The binder covers a patch of strands and neighbouring loops on a bacterial DNA-binding protein of the MmcQ/YjbR family, a surface that mixes aromatic and methionine side chains with lysines and small polar residues. The structures and outcomes described here are all computed, and none has been tested by experiment.

The target: MDLETIRDFALSFKESSEGFPFDSDTLVFKVAGKMFLLVSLEYNPIKMSLKHLPEKGLDYREQYSSVEGAYHMNKTHWSSVVLDGSIDWETLRSWIQDSHDLVVSSLPKYKQKELRGDA

The starting binder, a 67-residue miniprotein: PPDVLVLLAPLLEAVEDIFERNGSLSEEAMERMFDDFAPKNIPPERRARGRRLLRRFYEHQKREYAQ

In silico complex, binder last:
């Protein structure tokens, strides 16, 4: 699974965009102006960071050593994933979908309806 | 150890929210947000990187809202 596969999926969401808001080393995907996926290109293997409910982050870290996060930060909604091939695409795809959906759920209701109804 | 971006993410989200709500965020307020957020015992180079990333993100947000 490679960067182009991640890009294609992340850009498939309505009103999604990509950019480099920090520098050339981190590719950020936003939905309606809010970030939902960050890809840190300076690492080899590359890392991607995504949003989740805190209890989901604990589950991911428990199941996969390639998921990095601080267990001591109970309010942590973001985790980094080392893309070393240990996690299959279907799993990563579902996590990207969940991150996108969680970010959309924080938007005003009219925007949520627009993004979901017209998908 | 967690990626600096993962540690910063809640702060980056707060910056996004303020720009959406208010259309702007002062540089002084952004710097205060970083100082209040960053762990006190973080290594100096890691703290400096976090501050640079936040500033770049902040400048990007300013450009988007300035049209």
């Amino acid at each position: 699974m490679d960067l182009e596969t991640i890009r294609d999926f992340a850009l498939s969401f309505k009103e999604s965009s990509e950019g480099f808001p920090f520098d050339s080393d981190t590719l950020v995907f936003k939905v309606a102006g809010k970030m939902f996926l960050l890809v840190s290109l300076e690492y080899n293997p590359i890392k991607m960071s995504l949003k989740h409910l805190p209890e989901k982050g604990l589950d991911y870290r428990e199941q996969y050593s390639s998921v990095e996060g601080a267990y001591h930060m109970n309010k942590t909604h973001w985790s980094s994933v080392v893309l070393d091939g240990s996690i299959d695409w279907e799993t990563l795809r579902s996590w990207i979908q969940d991150s996108h959906d969680l970010v959309v759920s924080s938007l005003p209701k009219y925007k949520q309806k627009e993004l979901r109804g017209d998908a | 150890p967690p990626d600096v971006l993962v540690l910063l993410a809640p702060l980056l989200e707060a910056v996004e929210d303020i720009f959406e709500r208010n259309g702007s965020l002062s540089e002084e307020a952004m710097e205060r947000m970083f100082d209040d957020f960053a762990p006190k015992n973080i290594p100096p180079e890691r703290r400096a990187r976090g501050r640079r990333l936040l500033r770049r993100f902040y400048e990007h947000q300013k450009r988007e809202y300035a049209q």

The binder's first helix lies across the target's Trp78, Met35 and Phe22, and its third helix runs beside the target loop carrying Pro21 and Phe22. Every mutation is in the binder, and each variant is compared with the baseline, the best design up to that point.

Introducing valine 6 to leucine keeps the predicted affinity about where it was. Valine rests against the target's Trp78, Ser79 and Ser80, and the longer leucine trades Ser80 for Gly69. That looks like an even exchange, and the baseline stays.

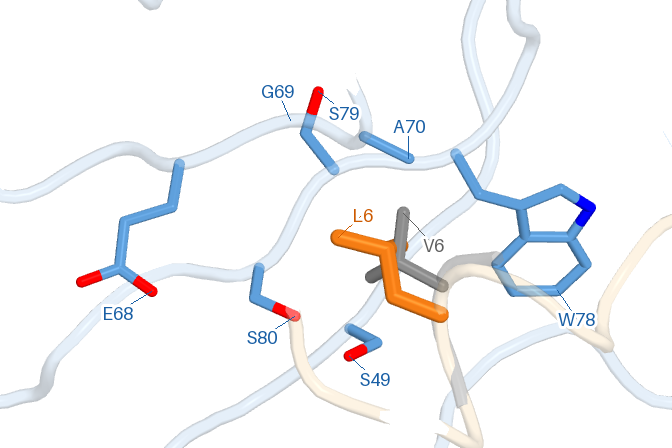
Valine 6 to leucine near the target's Gly69, Trp78, Ser79 and Ser80, with the old side chain gray, the new one orange and target residues blue. Only one of the repeated predictions is pictured each time, with dashes for its possible hydrogen bonds; the discussion ignores those that don't recur across predictions.

The variant with proline 1 to phenylalanine and phenylalanine 57 to leucine shows a large predicted loss, and the binder can no longer be placed with confidence. Pro1 only grazes the target's Glu68, whereas Phe57 sits against its Pro21, Phe22 and Met35. I suspect the missing ring, though this pair cannot separate the two mutations.

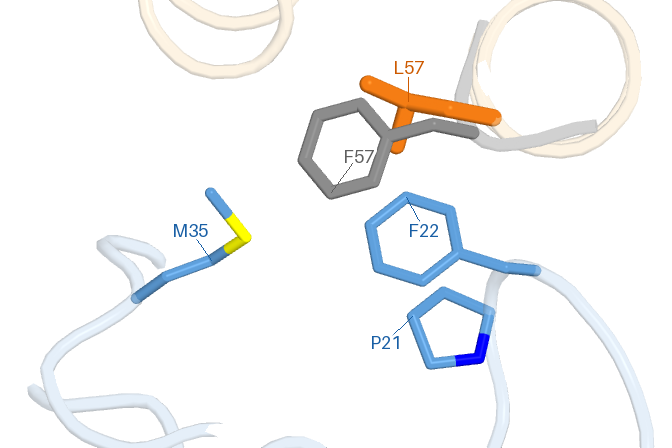
Phenylalanine 57 to leucine beside the target's Pro21, Phe22 and Met35.

As I read the prediction, arginine 56 to asparagine with glutamine 61 to glutamate is a gain for binding. Asn56 keeps the arginine's contact with the target's Phe22 and adds a hydrogen bond to its backbone. Glu61 turns a hydrogen bond with the target's Lys30 into a salt bridge. Either could be responsible, and both enter the baseline.

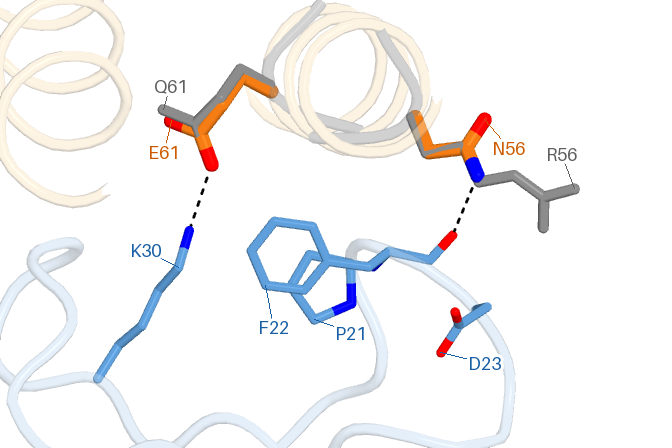
Arginine 56 to asparagine and glutamine 61 to glutamate, with the target's Pro21, Phe22, Asp23 and Lys30.

Take phenylalanine 57 to isoleucine: it is predicted to hurt binding badly, leaving no reliable pose. In the baseline, Phe57 lies against the target's Pro21, Phe22 and Met35 and shares a backbone hydrogen bond with Pro21. Isoleucine is also hydrophobic, so I infer that the site needs the ring's size and flat shape.

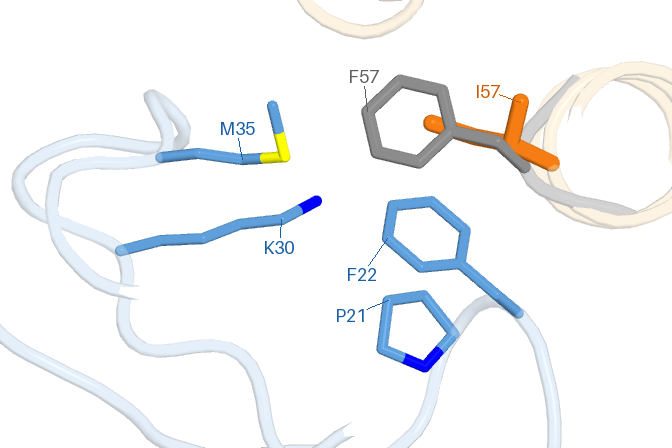
Phenylalanine 57 to isoleucine among the target's Pro21, Phe22, Lys30 and Met35.

After leucine 7 to alanine, glutamate 13 to asparagine and phenylalanine 57 to glutamine, the computed affinity is far lower and the placement uncertain. Leu7 only brushes the target's Ala70, but Glu13 pairs with its Lys51 and hydrogen bonds to its Trp78. Asparagine is shorter and uncharged, although losing Phe57 could account for the result by itself.

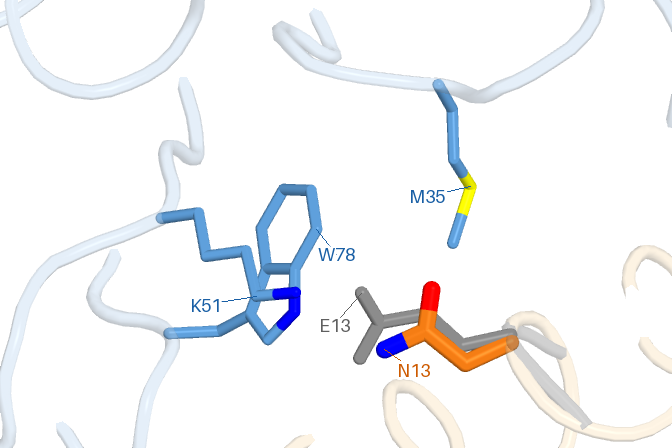
Glutamate 13 to asparagine near the target's Met35, Lys51 and Trp78, with the variant laid onto the earlier design's pose.

Given leucine 12 to glutamate, glutamate 16 to arginine and arginine 49 to alanine, the model expects greatly diminished binding and settles on no dependable pose. In the baseline geometry, Glu12 would put a charge against the target's Phe22 and Met35, and Arg16 would bring positive charge beside its Lys34. Ala49 cannot keep the salt bridge to the target's Glu42. The blame cannot be divided here.

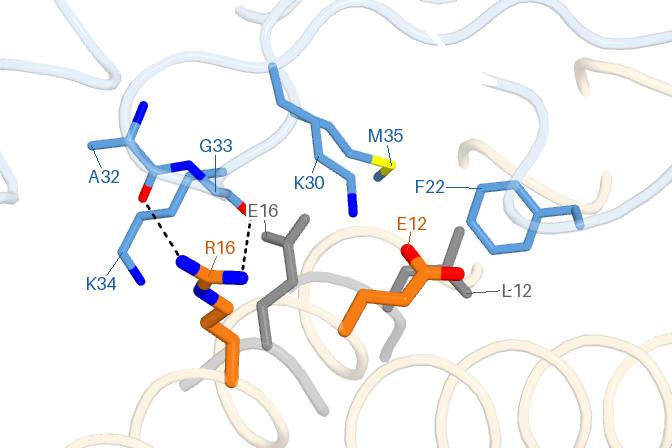
Glutamate 16 to arginine and leucine 12 to glutamate, with the target's Phe22, Lys30, Lys34 and Met35.

Introducing leucine 5 to isoleucine and arginine 49 to glutamate leaves the predicted affinity essentially unchanged. Ile5 holds on to the target's Phe22 and Thr26 but not Leu38. Glu49 gives up the salt bridge to the target's Glu42 and finds no lasting partner, which suggests that this bridge is dispensable. Neither mutation is kept.

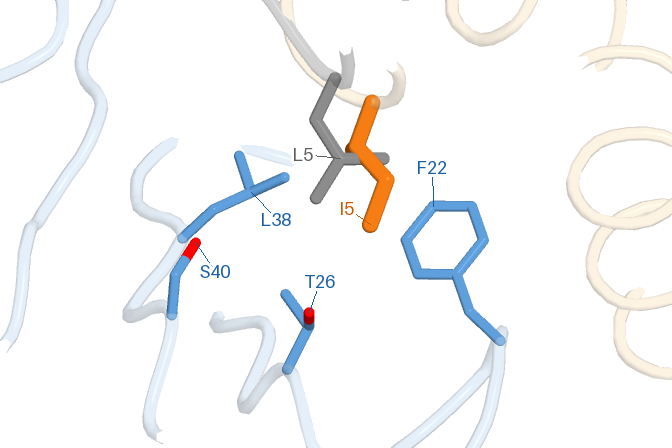
Leucine 5 to isoleucine beside the target's Phe22, Thr26, Leu38 and Ser40.

The variant combining leucine 5 to isoleucine, valine 6 to leucine and leucine 12 to alanine gives a predicted gain. Ile5 retains the target's Phe22, Thr26 and Leu38, Leu6 extends the valine's footprint to Gly69 and Ala70, and Ala12 still reaches Phe22 and Met35. The binder's Pro2 and Asp3 also pick up the target's Tyr71 and Tyr43, respectively. Perhaps the smaller residue 12 lets the helix seat differently, but it is never tested alone. All three join the baseline.

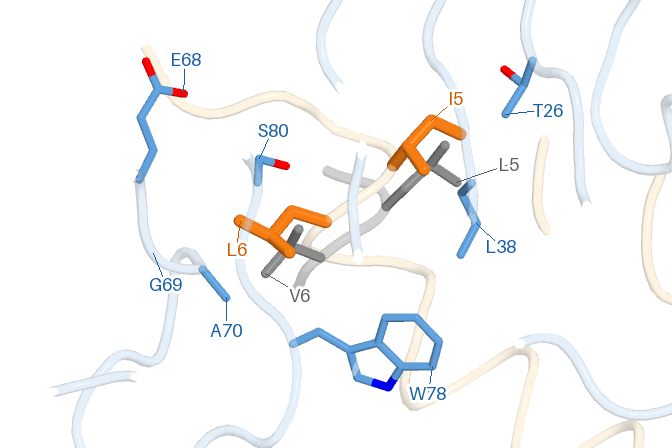
Valine 6 to leucine and leucine 5 to isoleucine, with the target's Thr26, Leu38, Gly69, Ala70, Trp78 and Ser80.

To my eye, leucine 6 to alanine, proline 39 to alanine and histidine 60 to serine are a non-event for predicted binding. Ala6 leaves the leucine's patch around the target's Trp78 for Tyr71, Ala39 loses Tyr71 and His72, and Ser60 still touches Pro21. Meanwhile the binder's Pro10 gains the target's Tyr71, His72 and Met73, so a rearrangement may offset the losses. The baseline is unchanged.

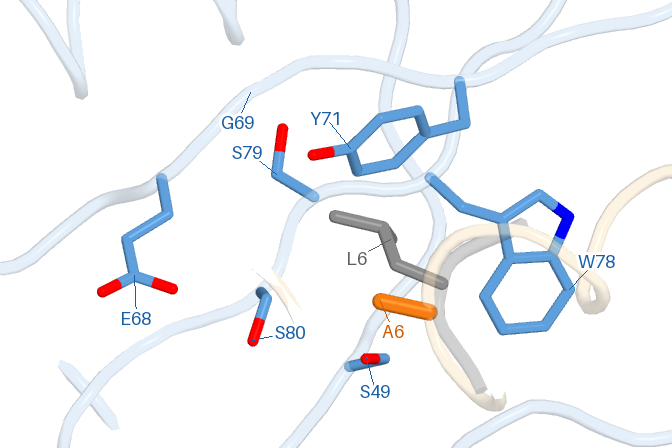
Leucine 6 to alanine near the target's Gly69, Tyr71, Trp78, Ser79 and Ser80.

Consider aspartate 3 to glutamate with histidine 60 to glutamine: predicted binding hardly moves. Glu3 keeps the hydrogen bond to the target's Ser40 and swaps Tyr43 for Ser80, while nearing the like charge of Glu68. Gln60 leans on the target's Pro21 as histidine does. Both positions seem accommodating, and neither mutation is adopted.

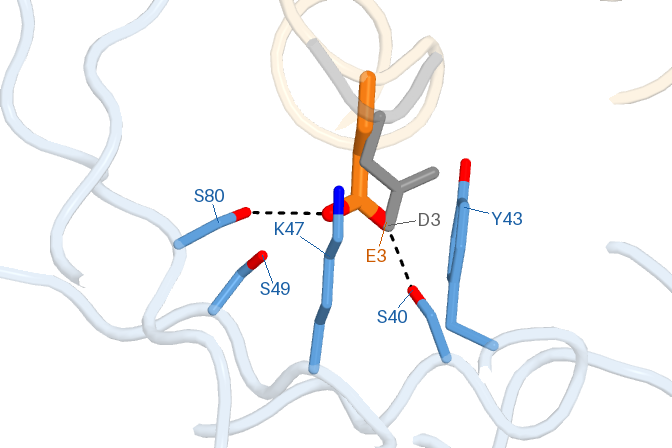
Aspartate 3 to glutamate among the target's Ser40, Tyr43, Lys47, Ser49 and Ser80.

After leucine 6 to lysine and glutamate 16 to lysine, the modelled affinity is much lower. Lys6 leaves the target's Trp78 and forms a salt bridge with its Glu68. Glu16 pairs with the target's Lys30, lies against Lys34 and Met35, and hydrogen bonds to the Met35 backbone, while Lys16 merely skims Gly33. Positive charge probably suits this lysine-rich spot poorly, as with the earlier arginine, though neither was tried alone.

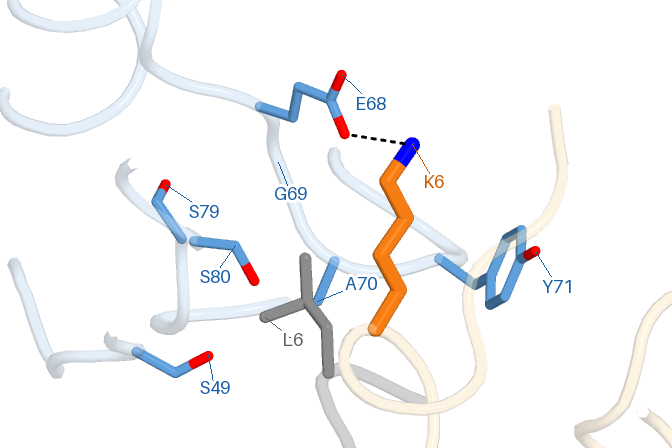
Leucine 6 to lysine near the target's Glu68, Gly69, Ala70 and Tyr71.

Given proline 39 to tyrosine, the model expects improved binding. Pro39, in the binder's second helix, touches the target's Tyr71 and His72, yet Tyr39 makes no persistent contact, and the binder's Leu8 and Ile42 lose contacts too. The interface does not explain this gain, which might arise within the binder's own fold. Tyr39 goes into the baseline.

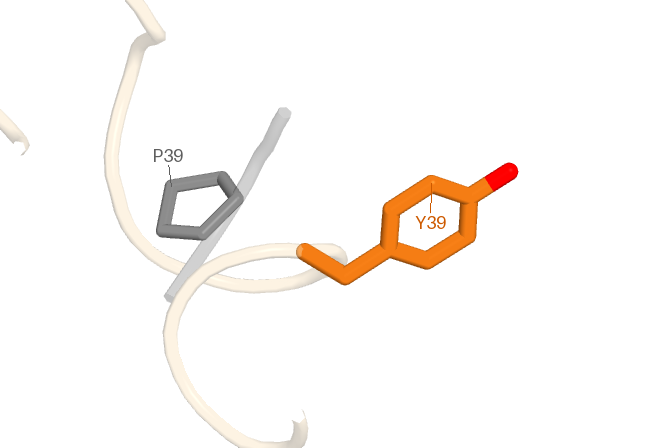
Proline 39 to tyrosine, with the old binder laid onto the new pose and no target residue close enough to be drawn.

Introducing glutamate 13 to isoleucine lowers the predicted affinity. Isoleucine still lies against the target's Trp78, but it can neither hydrogen bond to that residue nor form the salt bridge with Lys51. Since this is the only mutation, it argues that hydrophobic contact here is no substitute for the carboxylate.

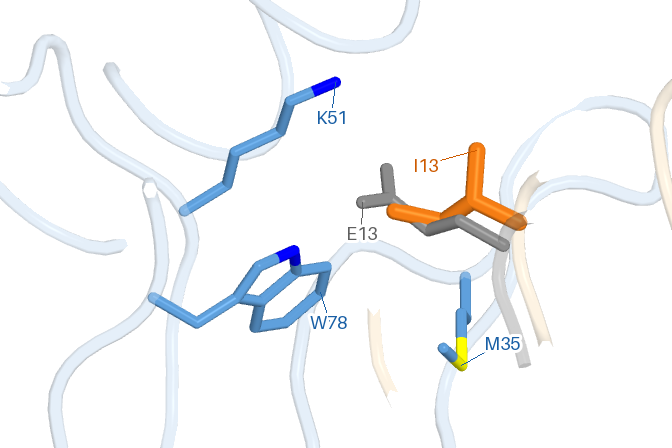
Glutamate 13 to isoleucine beside the target's Met35, Lys51 and Trp78.

The variant with leucine 8 to valine and asparagine 56 to aspartate comes out as a predicted loss. Residue 8 hardly reaches the target's Phe22 in either form. Asp56 loses the hydrogen bond to the Phe22 backbone and only grazes the loop. Asparagine's amide can donate to a backbone carbonyl and a carboxylate cannot, which makes position 56 the likelier cause.

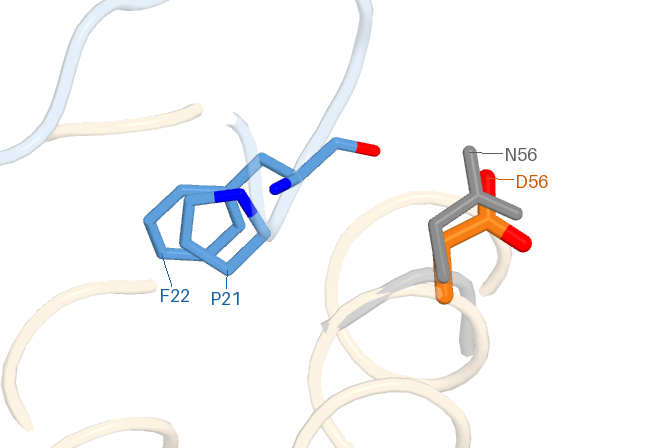
Asparagine 56 to aspartate beside the target's Pro21 and Phe22.

The way I see it, leucine 8 to lysine, alanine 9 to glycine and phenylalanine 57 to valine are a heavy loss for predicted binding, with no trustworthy pose. Leu8 is marginal to the interface, but glycine removes the methyl group that meets the target's Trp78 and tends to loosen a helix. Valine also falls well short of the Phe57 ring, which may be explanation enough.

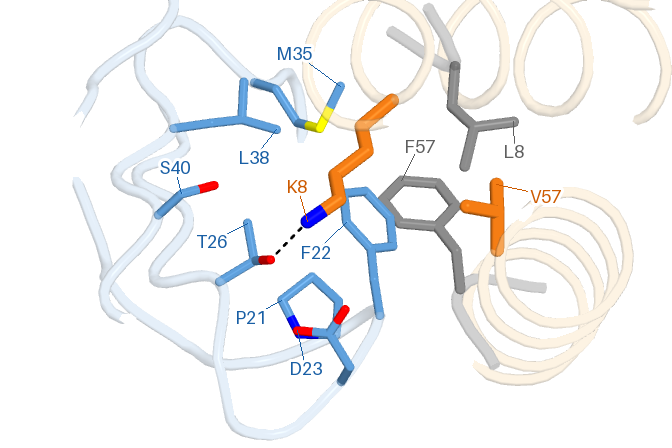
Leucine 8 to lysine and phenylalanine 57 to valine, with the target's Pro21, Phe22, Thr26, Met35 and Leu38.

Now take aspartate 3 to glutamate, leucine 7 to phenylalanine and leucine 8 to valine: they make little difference to computed binding. Glu3 again hydrogen bonds to the target's Ser40 and Ser80, Phe7 adds Met73 to the leucine's contact with Ala70, and Val8 stays peripheral. The baseline stands, and the tolerance of Val8 here supports blaming Asp56 earlier.

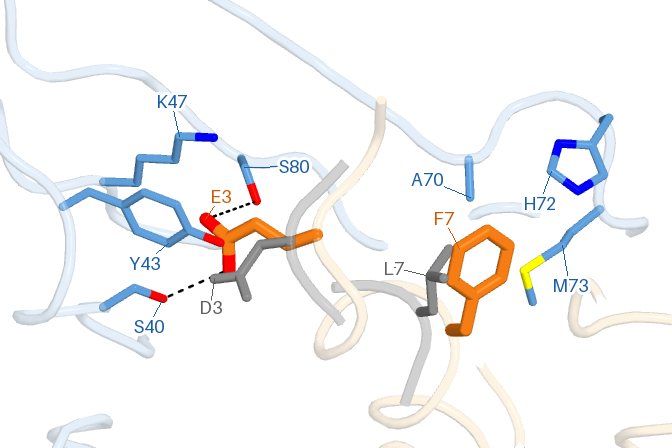
Aspartate 3 to glutamate and leucine 7 to phenylalanine, with the target's Ser40, Tyr43, Ala70, Met73 and Ser80.

After aspartate 3 to serine, proline 10 to valine and glutamate 13 to arginine, the predicted affinity is lower. Ser3 loses the hydrogen bonds to the target's Ser40 and Tyr43, and Val10 touches Thr76 instead of Trp78. Arg13 replaces a salt bridge with a positive charge close to the target's Lys34 and Lys51. That fits a preference for glutamate at 13, though all three mutations may contribute.

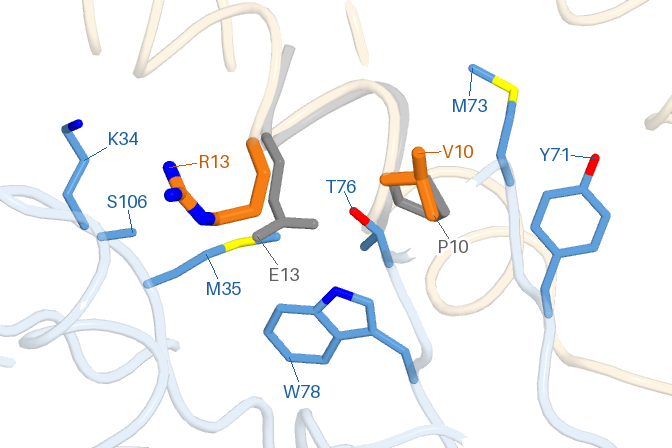
Glutamate 13 to arginine and proline 10 to valine, with the target's Lys34, Met35, Thr76 and Trp78.

Given leucine 6 to alanine and leucine 53 to isoleucine, the model expects diminished binding. Ala6 gives up the target's Gly69, Trp78 and Ser79 and scarcely reaches Ser49 and Ser80, while Ile53 keeps Phe22 but loses Asp23. Alanine at 6 was tolerated earlier, when new contacts appeared elsewhere, so either its cost depends on context or Ile53 is responsible.

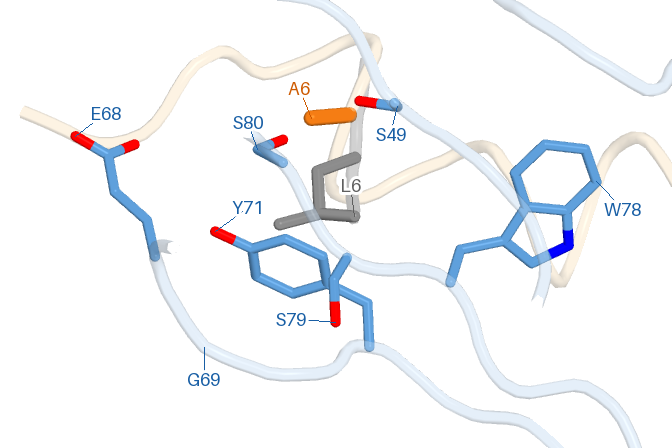
Leucine 6 to alanine near the target's Ser49, Gly69, Trp78, Ser79 and Ser80.

The best design overall is the baseline reached with Tyr39, which also carries Ile5, Leu6, Ala12, Asn56 and Glu61. It is predicted to bind far better than the starting binder, with a confidently modelled interface.

Its sequence: PPDVILLLAPLAEAVEDIFERNGSLSEEAMERMFDDFAYKNIPPERRARGRRLLRNFYEHEKREYAQ

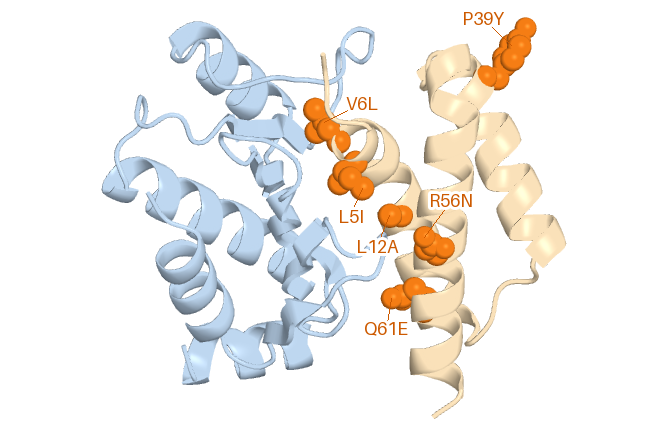
The whole final complex, with the target pale blue, the binder pale orange and the side chains that differ from the start as orange spheres.

For this target, the predictions favor a nonpolar core with acidic residues alongside. Most clearly they favor phenylalanine at binder position 57, against the target's Pro21, Phe22 and Met35, since every variant without it loses its pose. On the binder's first helix they favor Ile5 toward the target's Phe22 and Leu38, Leu6 and Ala9 toward Trp78, and a small nonpolar Ala12 toward Met35, although these are supported only as a set.

The target's lysines appear to want glutamates: at binder position 13 for Lys51 and the hydrogen bond with Trp78, and probably at 16 and 61 for Lys30. Asparagine is favored at binder position 56, where it meets the backbone of the target's Phe22, and tyrosine at 39, for reasons the contacts do not reveal. Binder position 3 takes either acidic residue, and 7, 8, 49 and 60 seem to allow some freedom. The things to avoid are a smaller, nonaromatic side chain at 57, loss of the carboxylate at 13 and, less certainly, positive charge at 16 or negative charge at 12 or 56.